The target is the YopE regulator from Yersinia, a small bacterial protein best known as the chaperone of the secreted effector YopE; the chain shown may be one domain of it. The binder is a nanobody of 120 residues, numbered sequentially along the chain. Every structure and every binding outcome below is computed, not measured.

Target sequence: MYSFEQAITQLFQQLSLSIPDTIEPVIGVKVGEFACHITEHPVGQILMFTLPSLDNNDEKETLLSHNIFSQDILKPILSWDEVGGHPVLWNRQPLNSLDNNSLYTQLEMLVQGAERLQTSSLISPPRSFS

Starting binder, the first template: QVQLQESGGGLVQAGGSLRLSCAASGRTSSVDTMAWFRQTPGKEREFVAAINLSSGNALYADSVKGRLTISRGNAKNTVSLQMNVLKPDDTAVYYCAAFAFRDVVSKVYWGQGTQVTVSS

Folding the sequences together gives this model.
Amino acid sequence: MYSFEQAITQLFQQLSLSIPDTIEPVIGVKVGEFACHITEHPVGQILMFTLPSLDNNDEKETLLSHNIFSQDILKPILSWDEVGGHPVLWNRQPLNSLDNNSLYTQLEMLVQGAERLQTSSLISPPRSFS
Amino acid sequence: QVQLQESGGGLVQAGGSLRLSCAASGRTSSVDTMAWFRQTPGKEREFVAAINLSSGNALYADSVKGRLTISRGNAKNTVSLQMNVLKPDDTAVYYCAAFAFRDVVSKVYWGQGTQVTVSS
């Protein structure tokens, strides 16, 4: 059974990062261009999120496909507000599940989801050229 | 080297509204994301909301979605938390956080906190 601090320490070791003297209640890690954030929320669960810059507002149908049902509990969930705000990507797992799914795997799944969002935006139907 | 100053806390009746503000100063050029956390006595600090300063993308804790709104403020390097339909459970010290990415791991800066008290 892991504490949040032990889980973050293990993650940093797997990422070959220096372990800080004090582990803050929220951790920021940059993976490629994605700023990822890791915190315990609610108590006993690890929330990871990234707030990608999607500069287009095309195809809500394409964005919704990221929320297709999956049996992988770490598959990231895409959220946005009703006012047409920008999408956010997050996943969550119990701290007690870390023997089955490491934080490294959770972070990897989050980043892969963010990369697919970028690719889907780039693959959007071409603008009309006549 | 980032300093954060919260304001806007206070006492409000249940169902009321408050607007918190947080201004970042100092070496803010590397700040990518700002967030609000809150803490009640005897409990750990919990996530409330986060916003990317470049895009305005925001994520909310489930317990506050639809009632609280984080946004970029009018002044540069300022974020605000509009808090509507407040409940006694929202009583806490609210802390602003900023994530400064000069490296792979962000430095996290915290404000001193502002008290929000919601009476029934």

The site on the target is largely nonpolar. One part is built from Phe12, Leu17, Val26, Gly28, Val29, Lys30, Ala35 and His37, and the binder's CDR3 covers it with Phe99, Phe101, Val104, Val105 and Ser106. The other part, formed by Phe49, Leu51, Pro52, Ser53, His86, Pro87 and Val88, lies under CDR2. Charged target residues sit at the rim: Glu24 holds an H-bond with the binder's Trp110, and Arg92 a salt bridge with its Asp62. Each mutant is compared with the current template. One that is predicted to bind better becomes the next template; any other is set aside.

The first mutation is L59T, in CDR2. Under L59T, the predicted affinity of this binder moves far downward. In the template, Leu59 packs against Phe49, Val88 and Trp90 of the target. Thr59 trades Trp90 for Leu51, while the binder's Asn57 loses its H-bond to the backbone of target Pro87. Threonine is smaller and more polar, which probably suits this greasy surface less.

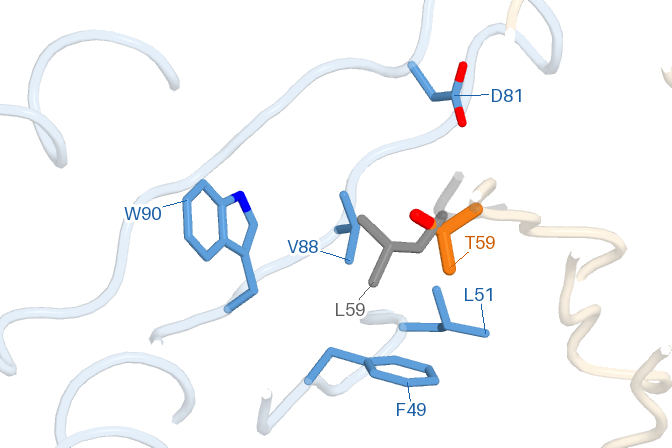
Close-up of L59T, with the old side chain in gray, the new one in orange and target residues Phe49, Leu51, Asp81, Val88 and Trp90 in blue. Throughout, dashed lines are the polar contacts of just the one model drawn; only those that persist from model to model count as bonds in the text.

L59P tests the same position with a rigid, nonpolar residue. It may render the binder less potent at binding the target than the template, by a plain margin. Pro59 still touches Phe49 and Val88 and picks up Leu51, but it no longer reaches Trp90. Proline's compact ring probably fills the space less well than leucine's longer chain.

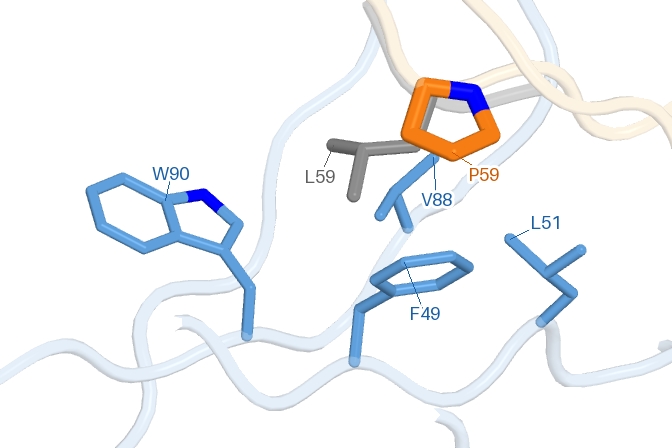
Close-up of L59P beside target residues Phe49, Leu51, Val88 and Trp90.

F99W + F101R changes two CDR3 residues together. The predicted effect on target engagement is a large reduction relative to the template. Phe99 packs on target residues Val26 and His37, and Phe101 on Gly28, Val29, Lys30 and Ala35. Neither replacement is placed with confidence, so its new contacts cannot be read. Arginine near the target's Lys30 puts two positive charges close together, a likely problem, though the pair does not show which mutation does the harm.

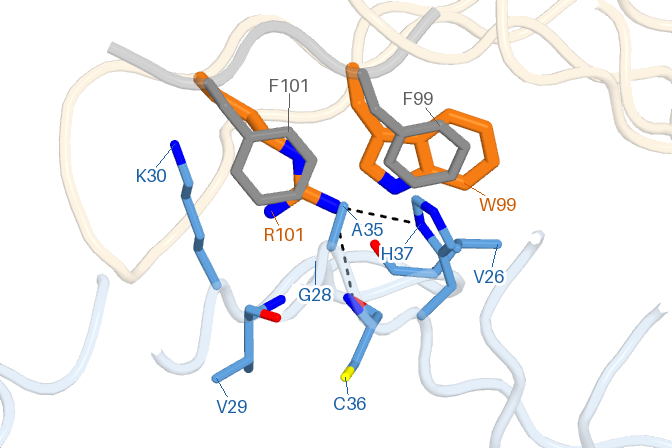
Close-up of F99W + F101R beside target residues Val26, Gly28, Val29, Lys30, Ala35, Cys36 and His37.

F101M changes only the second of those positions. With F101M, predicted binding deteriorates plainly versus the template. Met101 keeps Lys30 and Ala35 of the target but gives up Gly28 and Val29, and the binder's Leu59 loses Trp90. Methionine is nonpolar too, so the loss may come from swapping a broad aromatic ring for a thin, flexible chain.

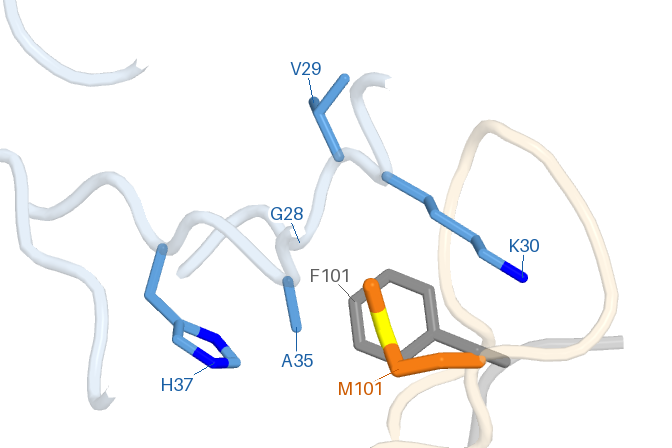
Close-up of F101M beside target residues Gly28, Val29, Lys30, Ala35 and His37.

S106L falls further along CDR3. Under S106L, the predicted affinity drops sharply. Ser106 is bound to the target's Gly28 twice over: backbone to backbone, and from its side chain to the Gly28 backbone. Leu106 has no reliable modelled position. Its side chain is bulkier and cannot form an H-bond, which probably costs the second of those links.

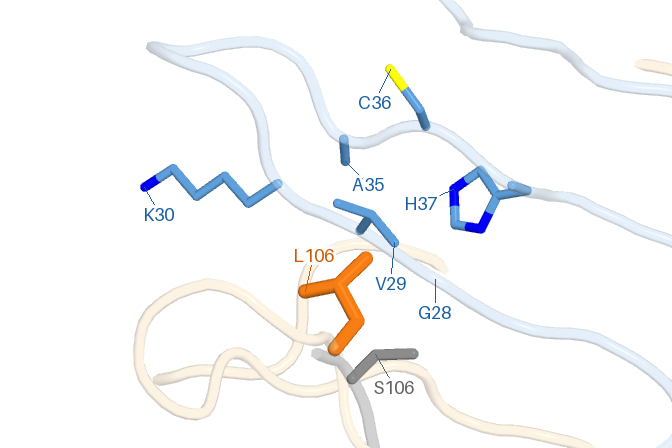
Close-up of S106L beside target residues Gly28, Val29, Lys30, Ala35, Cys36 and His37.

S106D restores polarity at that position and adds a negative charge. It may render the binder far less potent at binding the target than the template. Asp106 also lacks a trustworthy pose, so the fate of the Gly28 H-bonds is unknown. The ability to form H-bonds is evidently not enough here; the added size and charge may be what this spot tolerates poorly.

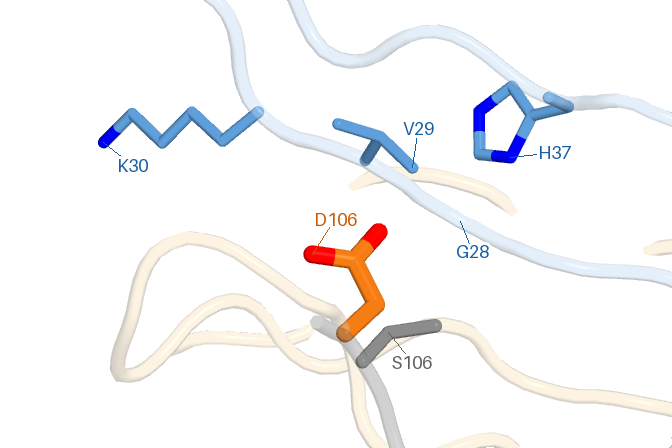
Close-up of S106D beside target residues Gly28, Val29, Lys30 and His37.

I51Y moves to CDR2, at the edge of the interface. Its predicted effect on target engagement is a plain reduction relative to the template. Ile51 only grazes the target's Leu51, and Tyr51 does the same. The contacts therefore do not explain the result.

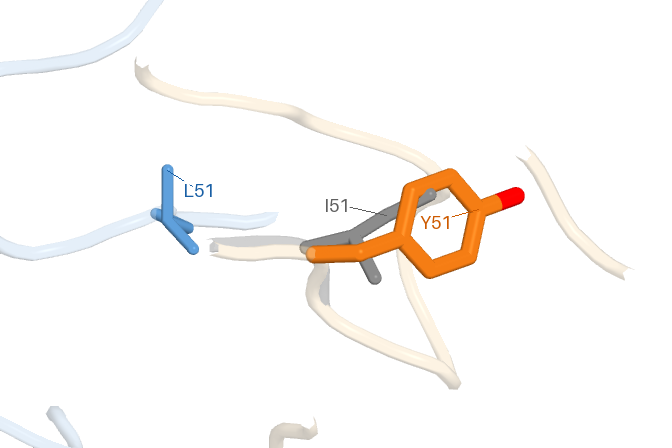
Close-up of I51Y beside target residue Leu51.

L59N + V105E joins a CDR2 mutation to a CDR3 one. With this pair, predicted binding deteriorates greatly versus the template. Leu59 has its nonpolar contacts with Phe49, Val88 and Trp90, and Val105 packs on the target's Phe12. Neither new side chain is confidently placed. Both mutations swap a nonpolar residue for a polar or charged one against nonpolar neighbors, a probable mismatch, but their shares cannot be separated.

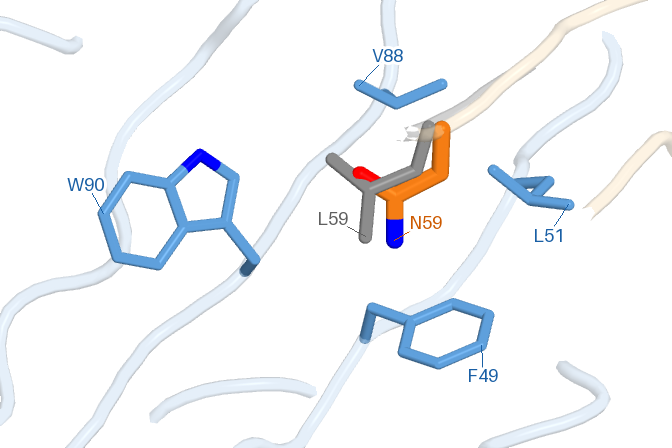
Close-up of L59N from the double mutant, laid onto the template's pose, beside target residues Phe49, Leu51, Val88 and Trp90.

S106P returns to the serine that holds Gly28. Under S106P, the predicted affinity again moves far downward. Pro106 has no dependable pose. Proline has no side-chain hydroxyl and no backbone N–H, so it is probably a poor stand-in for a residue that bonds through both side chain and backbone.

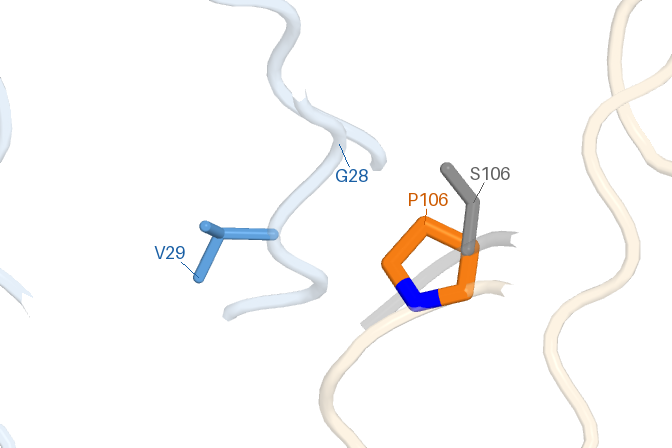
Close-up of S106P beside target residues Gly28 and Val29.

S106T is the mildest change at this position, since threonine keeps the hydroxyl and adds one methyl group. Even so, it may render the binder far less potent than the template. Thr106 cannot be placed with confidence either. The extra bulk is the likeliest objection, which would fit a tight contact with Gly28.

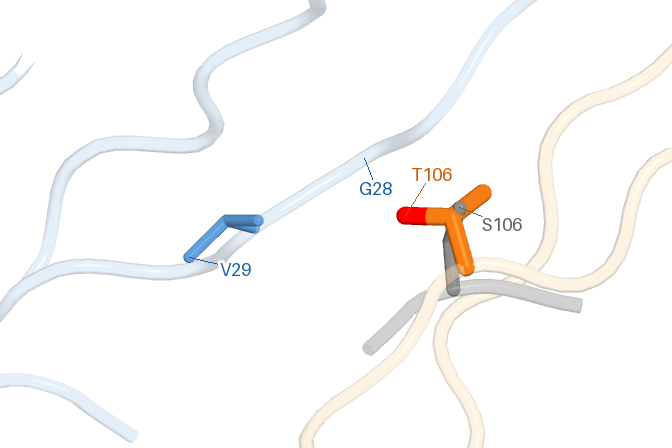
Close-up of S106T beside target residues Gly28 and Val29.

S55N + F99Y pairs CDR2 with CDR3. The predicted effect on target engagement is a large reduction relative to the template. Ser55 packs on the target's Ser53, and its backbone forms an H-bond to His86; Phe99 packs on Val26 and His37. Both new residues are modelled without confidence. Asparagine is larger than serine and tyrosine more polar than phenylalanine, but the result cannot be assigned to either.

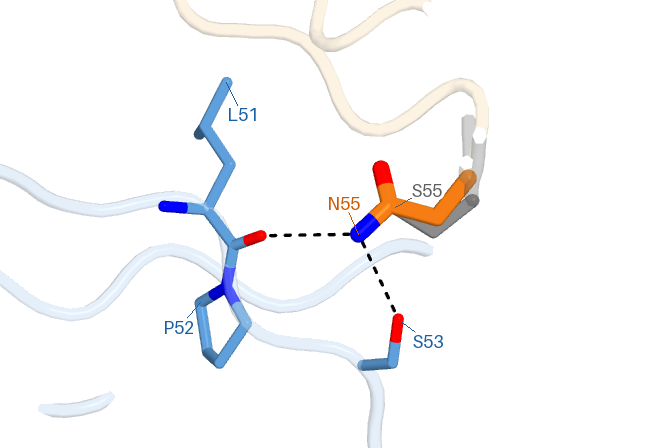
Close-up of S55N from the double mutant beside target residues Leu51, Pro52 and Ser53.

N57K puts a long, positively charged side chain in CDR2. With N57K, predicted binding deteriorates greatly versus the template. Asn57 packs on the target's Leu51 and His86 and has H-bonds to the backbones of Pro52 and Pro87. Lys57 keeps the one to Pro52 and rests on Pro52, His86 and Pro87, but loses the one to Pro87 and the contact with Leu51. Its length and charge probably fit this mostly nonpolar corner badly.

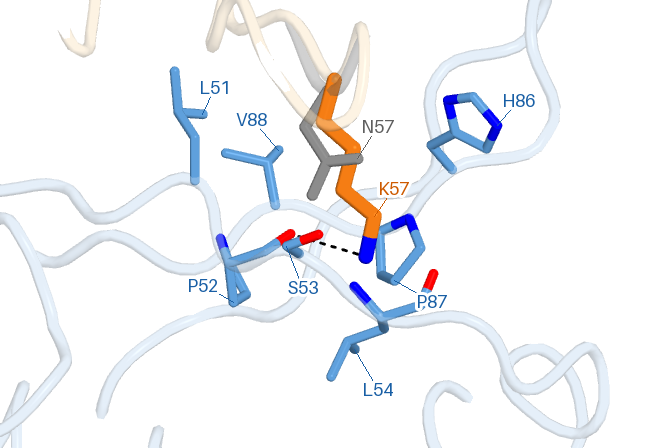
Close-up of N57K beside target residues Leu51, Pro52, Ser53, Leu54, His86, Pro87 and Val88.

L59Y tries an aromatic residue at position 59. Under L59Y, the predicted affinity moves far downward. Tyr59 packs on Leu47, Phe49 and Val88 of the target but loses Trp90. Around it, the binder's Phe47 gives up His41 and Leu47, and Asn57 exchanges its H-bond to the Pro87 backbone for one to His86. The larger ring probably crowds its neighbors.

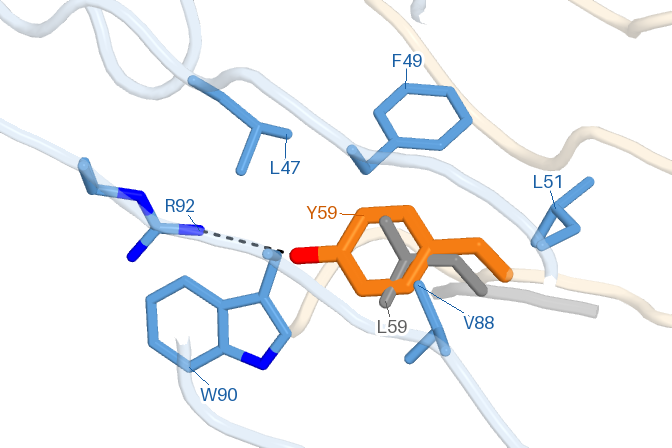
Close-up of L59Y beside target residues Leu47, Phe49, Leu51, Val88, Trp90 and Arg92.

F99T replaces a large aromatic residue in CDR3 with a small polar one. It may render the binder plainly more potent at binding the target than the template. Thr99 gives up Val26 but stays against the target's His37 and adds an H-bond to it. Elsewhere, the binder's Thr69 reaches Val83 and Val108 reaches Glu24, while Trp110 loses Val26. The polar match with His37 may account for part of the gain. F99T is carried forward.

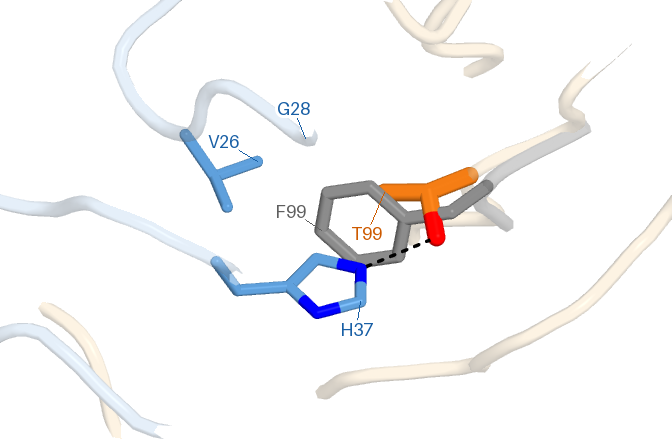
Close-up of F99T beside target residues Val26, Gly28 and His37.

G56V + N57S changes two neighbors in CDR2. The predicted effect on target engagement is a plain improvement relative to the template. Val56, like Gly56, only skims the target's His86. Ser57 drops its packing on His86 but keeps Leu51 and both H-bonds, to the backbones of Pro52 and Pro87. A small polar residue evidently can do asparagine's main work here, though the pair does not reveal which mutation helps. Both are carried forward.

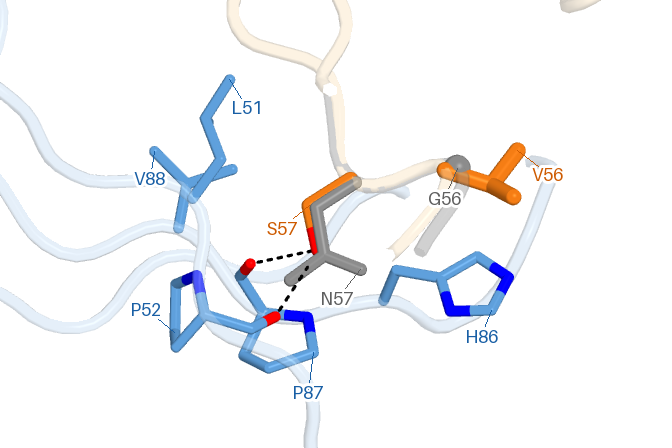
Close-up of G56V + N57S beside target residues Leu51, Pro52, His86, Pro87 and Val88.

T99L revisits position 99 in the new template. With T99L, predicted binding improves plainly over the template. Leu99 gives up the contact and H-bond with His37 and packs on the target's Val26 instead, nonpolar against nonpolar. The binder's Thr33 now forms an H-bond to His37, Phe37 gains Pro25, and Asn52 gains Pro126. His37 thus keeps a polar partner while Val26 regains a greasy one, a plausible source of the gain. T99L is carried forward.

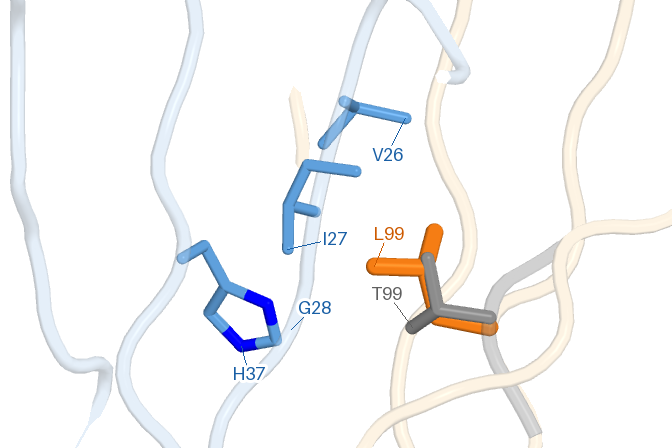
Close-up of T99L beside target residues Val26, Ile27, Gly28 and His37.

A58T adds a hydroxyl to CDR2. Under A58T, the predicted affinity moves plainly downward. Ala58 lies only loosely near Leu51, Asp81 and Val88 of the target, whereas Thr58 forms an H-bond to Asp81. Meanwhile, the binder's Phe37 loses Pro25, Asn52 loses Pro126, and Ser54 loses its H-bond to the Arg127 backbone. The new bond probably does not repay those losses.

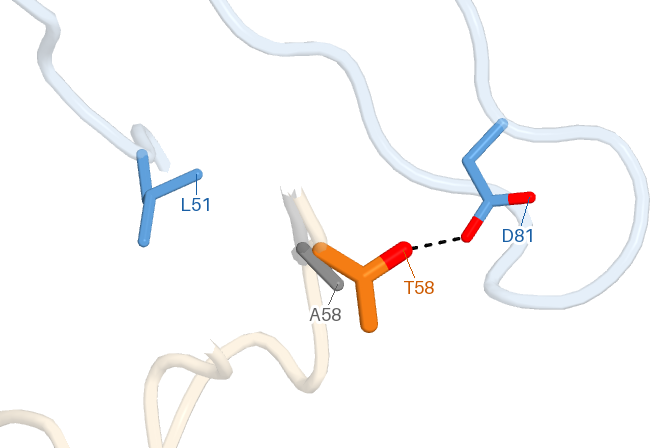
Close-up of A58T beside target residues Leu51 and Asp81.

F101I returns to the CDR3 phenylalanine, which in this template also touches His37. It may render the binder about equally potent at binding the target. Yet Ile101 keeps no steady contact with the target, and Ser106 loses its side-chain H-bond to the Gly28 backbone; the only gain is the binder's Leu53 against Phe129. These contacts do not explain why predicted binding holds. The template stays.

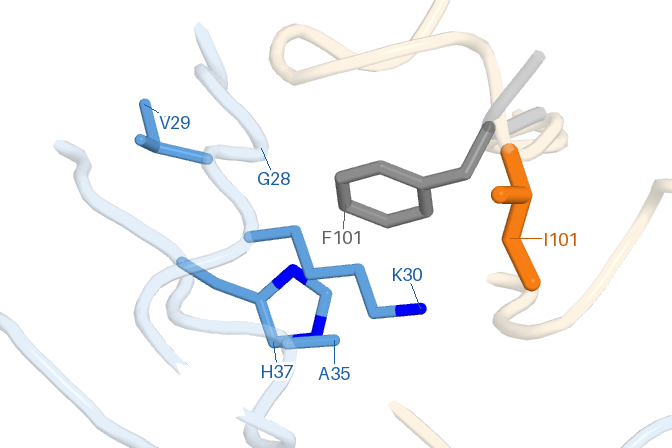
Close-up of F101I beside target residues Gly28, Val29, Lys30, Ala35 and His37.

The best design overall is therefore the template carrying G56V, N57S and F99L, the last reached by way of threonine. Its predicted binding is far stronger than that of the starting binder, and its interface is modelled with confidence.

Final binder: QVQLQESGGGLVQAGGSLRLSCAASGRTSSVDTMAWFRQTPGKEREFVAAINLSSVSALYADSVKGRLTISRGNAKNTVSLQMNVLKPDDTAVYYCAALAFRDVVSKVYWGQGTQVTVSS

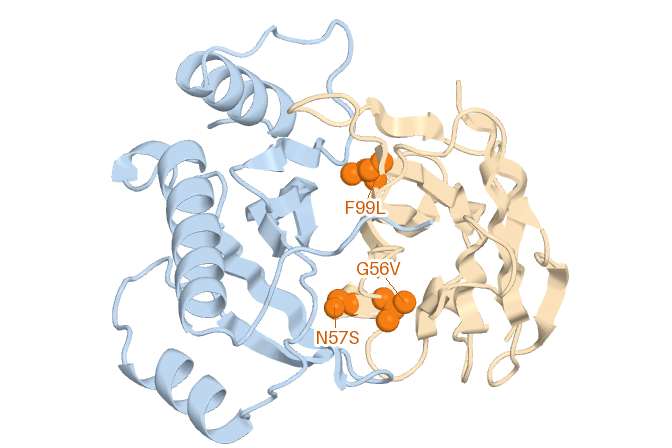
The whole final complex, with the target in pale blue, the binder in pale orange and the side chains that differ from the start as orange spheres.

What this target wants, so far as the predictions show, is a mostly nonpolar binder surface with a few well-placed H-bonds. At position 106 they favor serine, small and able to form H-bonds, against Gly28; all four replacements, each larger, fare far worse. At position 59 they favor leucine against Phe49 and Val88: threonine, proline and tyrosine each lose ground alone, and asparagine does so in a pair. Position 99 need not be aromatic. Threonine improves on phenylalanine, and leucine improves on threonine once Thr33 can serve His37.

Position 57 favors a short polar side chain that keeps its H-bonds to the backbones of Pro52 and Pro87, and lysine is best avoided. Whether serine beats asparagine there, or valine beats glycine at 56, stays open, because those mutations came together. Position 101 is less settled: phenylalanine beats methionine in the first template, isoleucine matches it in the last, and arginine fails only in company. Positions 51 and 58 favor the original isoleucine and alanine over the single replacement tried at each. Polar or charged residues at 105, facing Phe12, and a larger residue at 55 look risky, but each was tested only within a pair. The broader caution is that a new H-bond is no gain in itself if the contacts around it give way.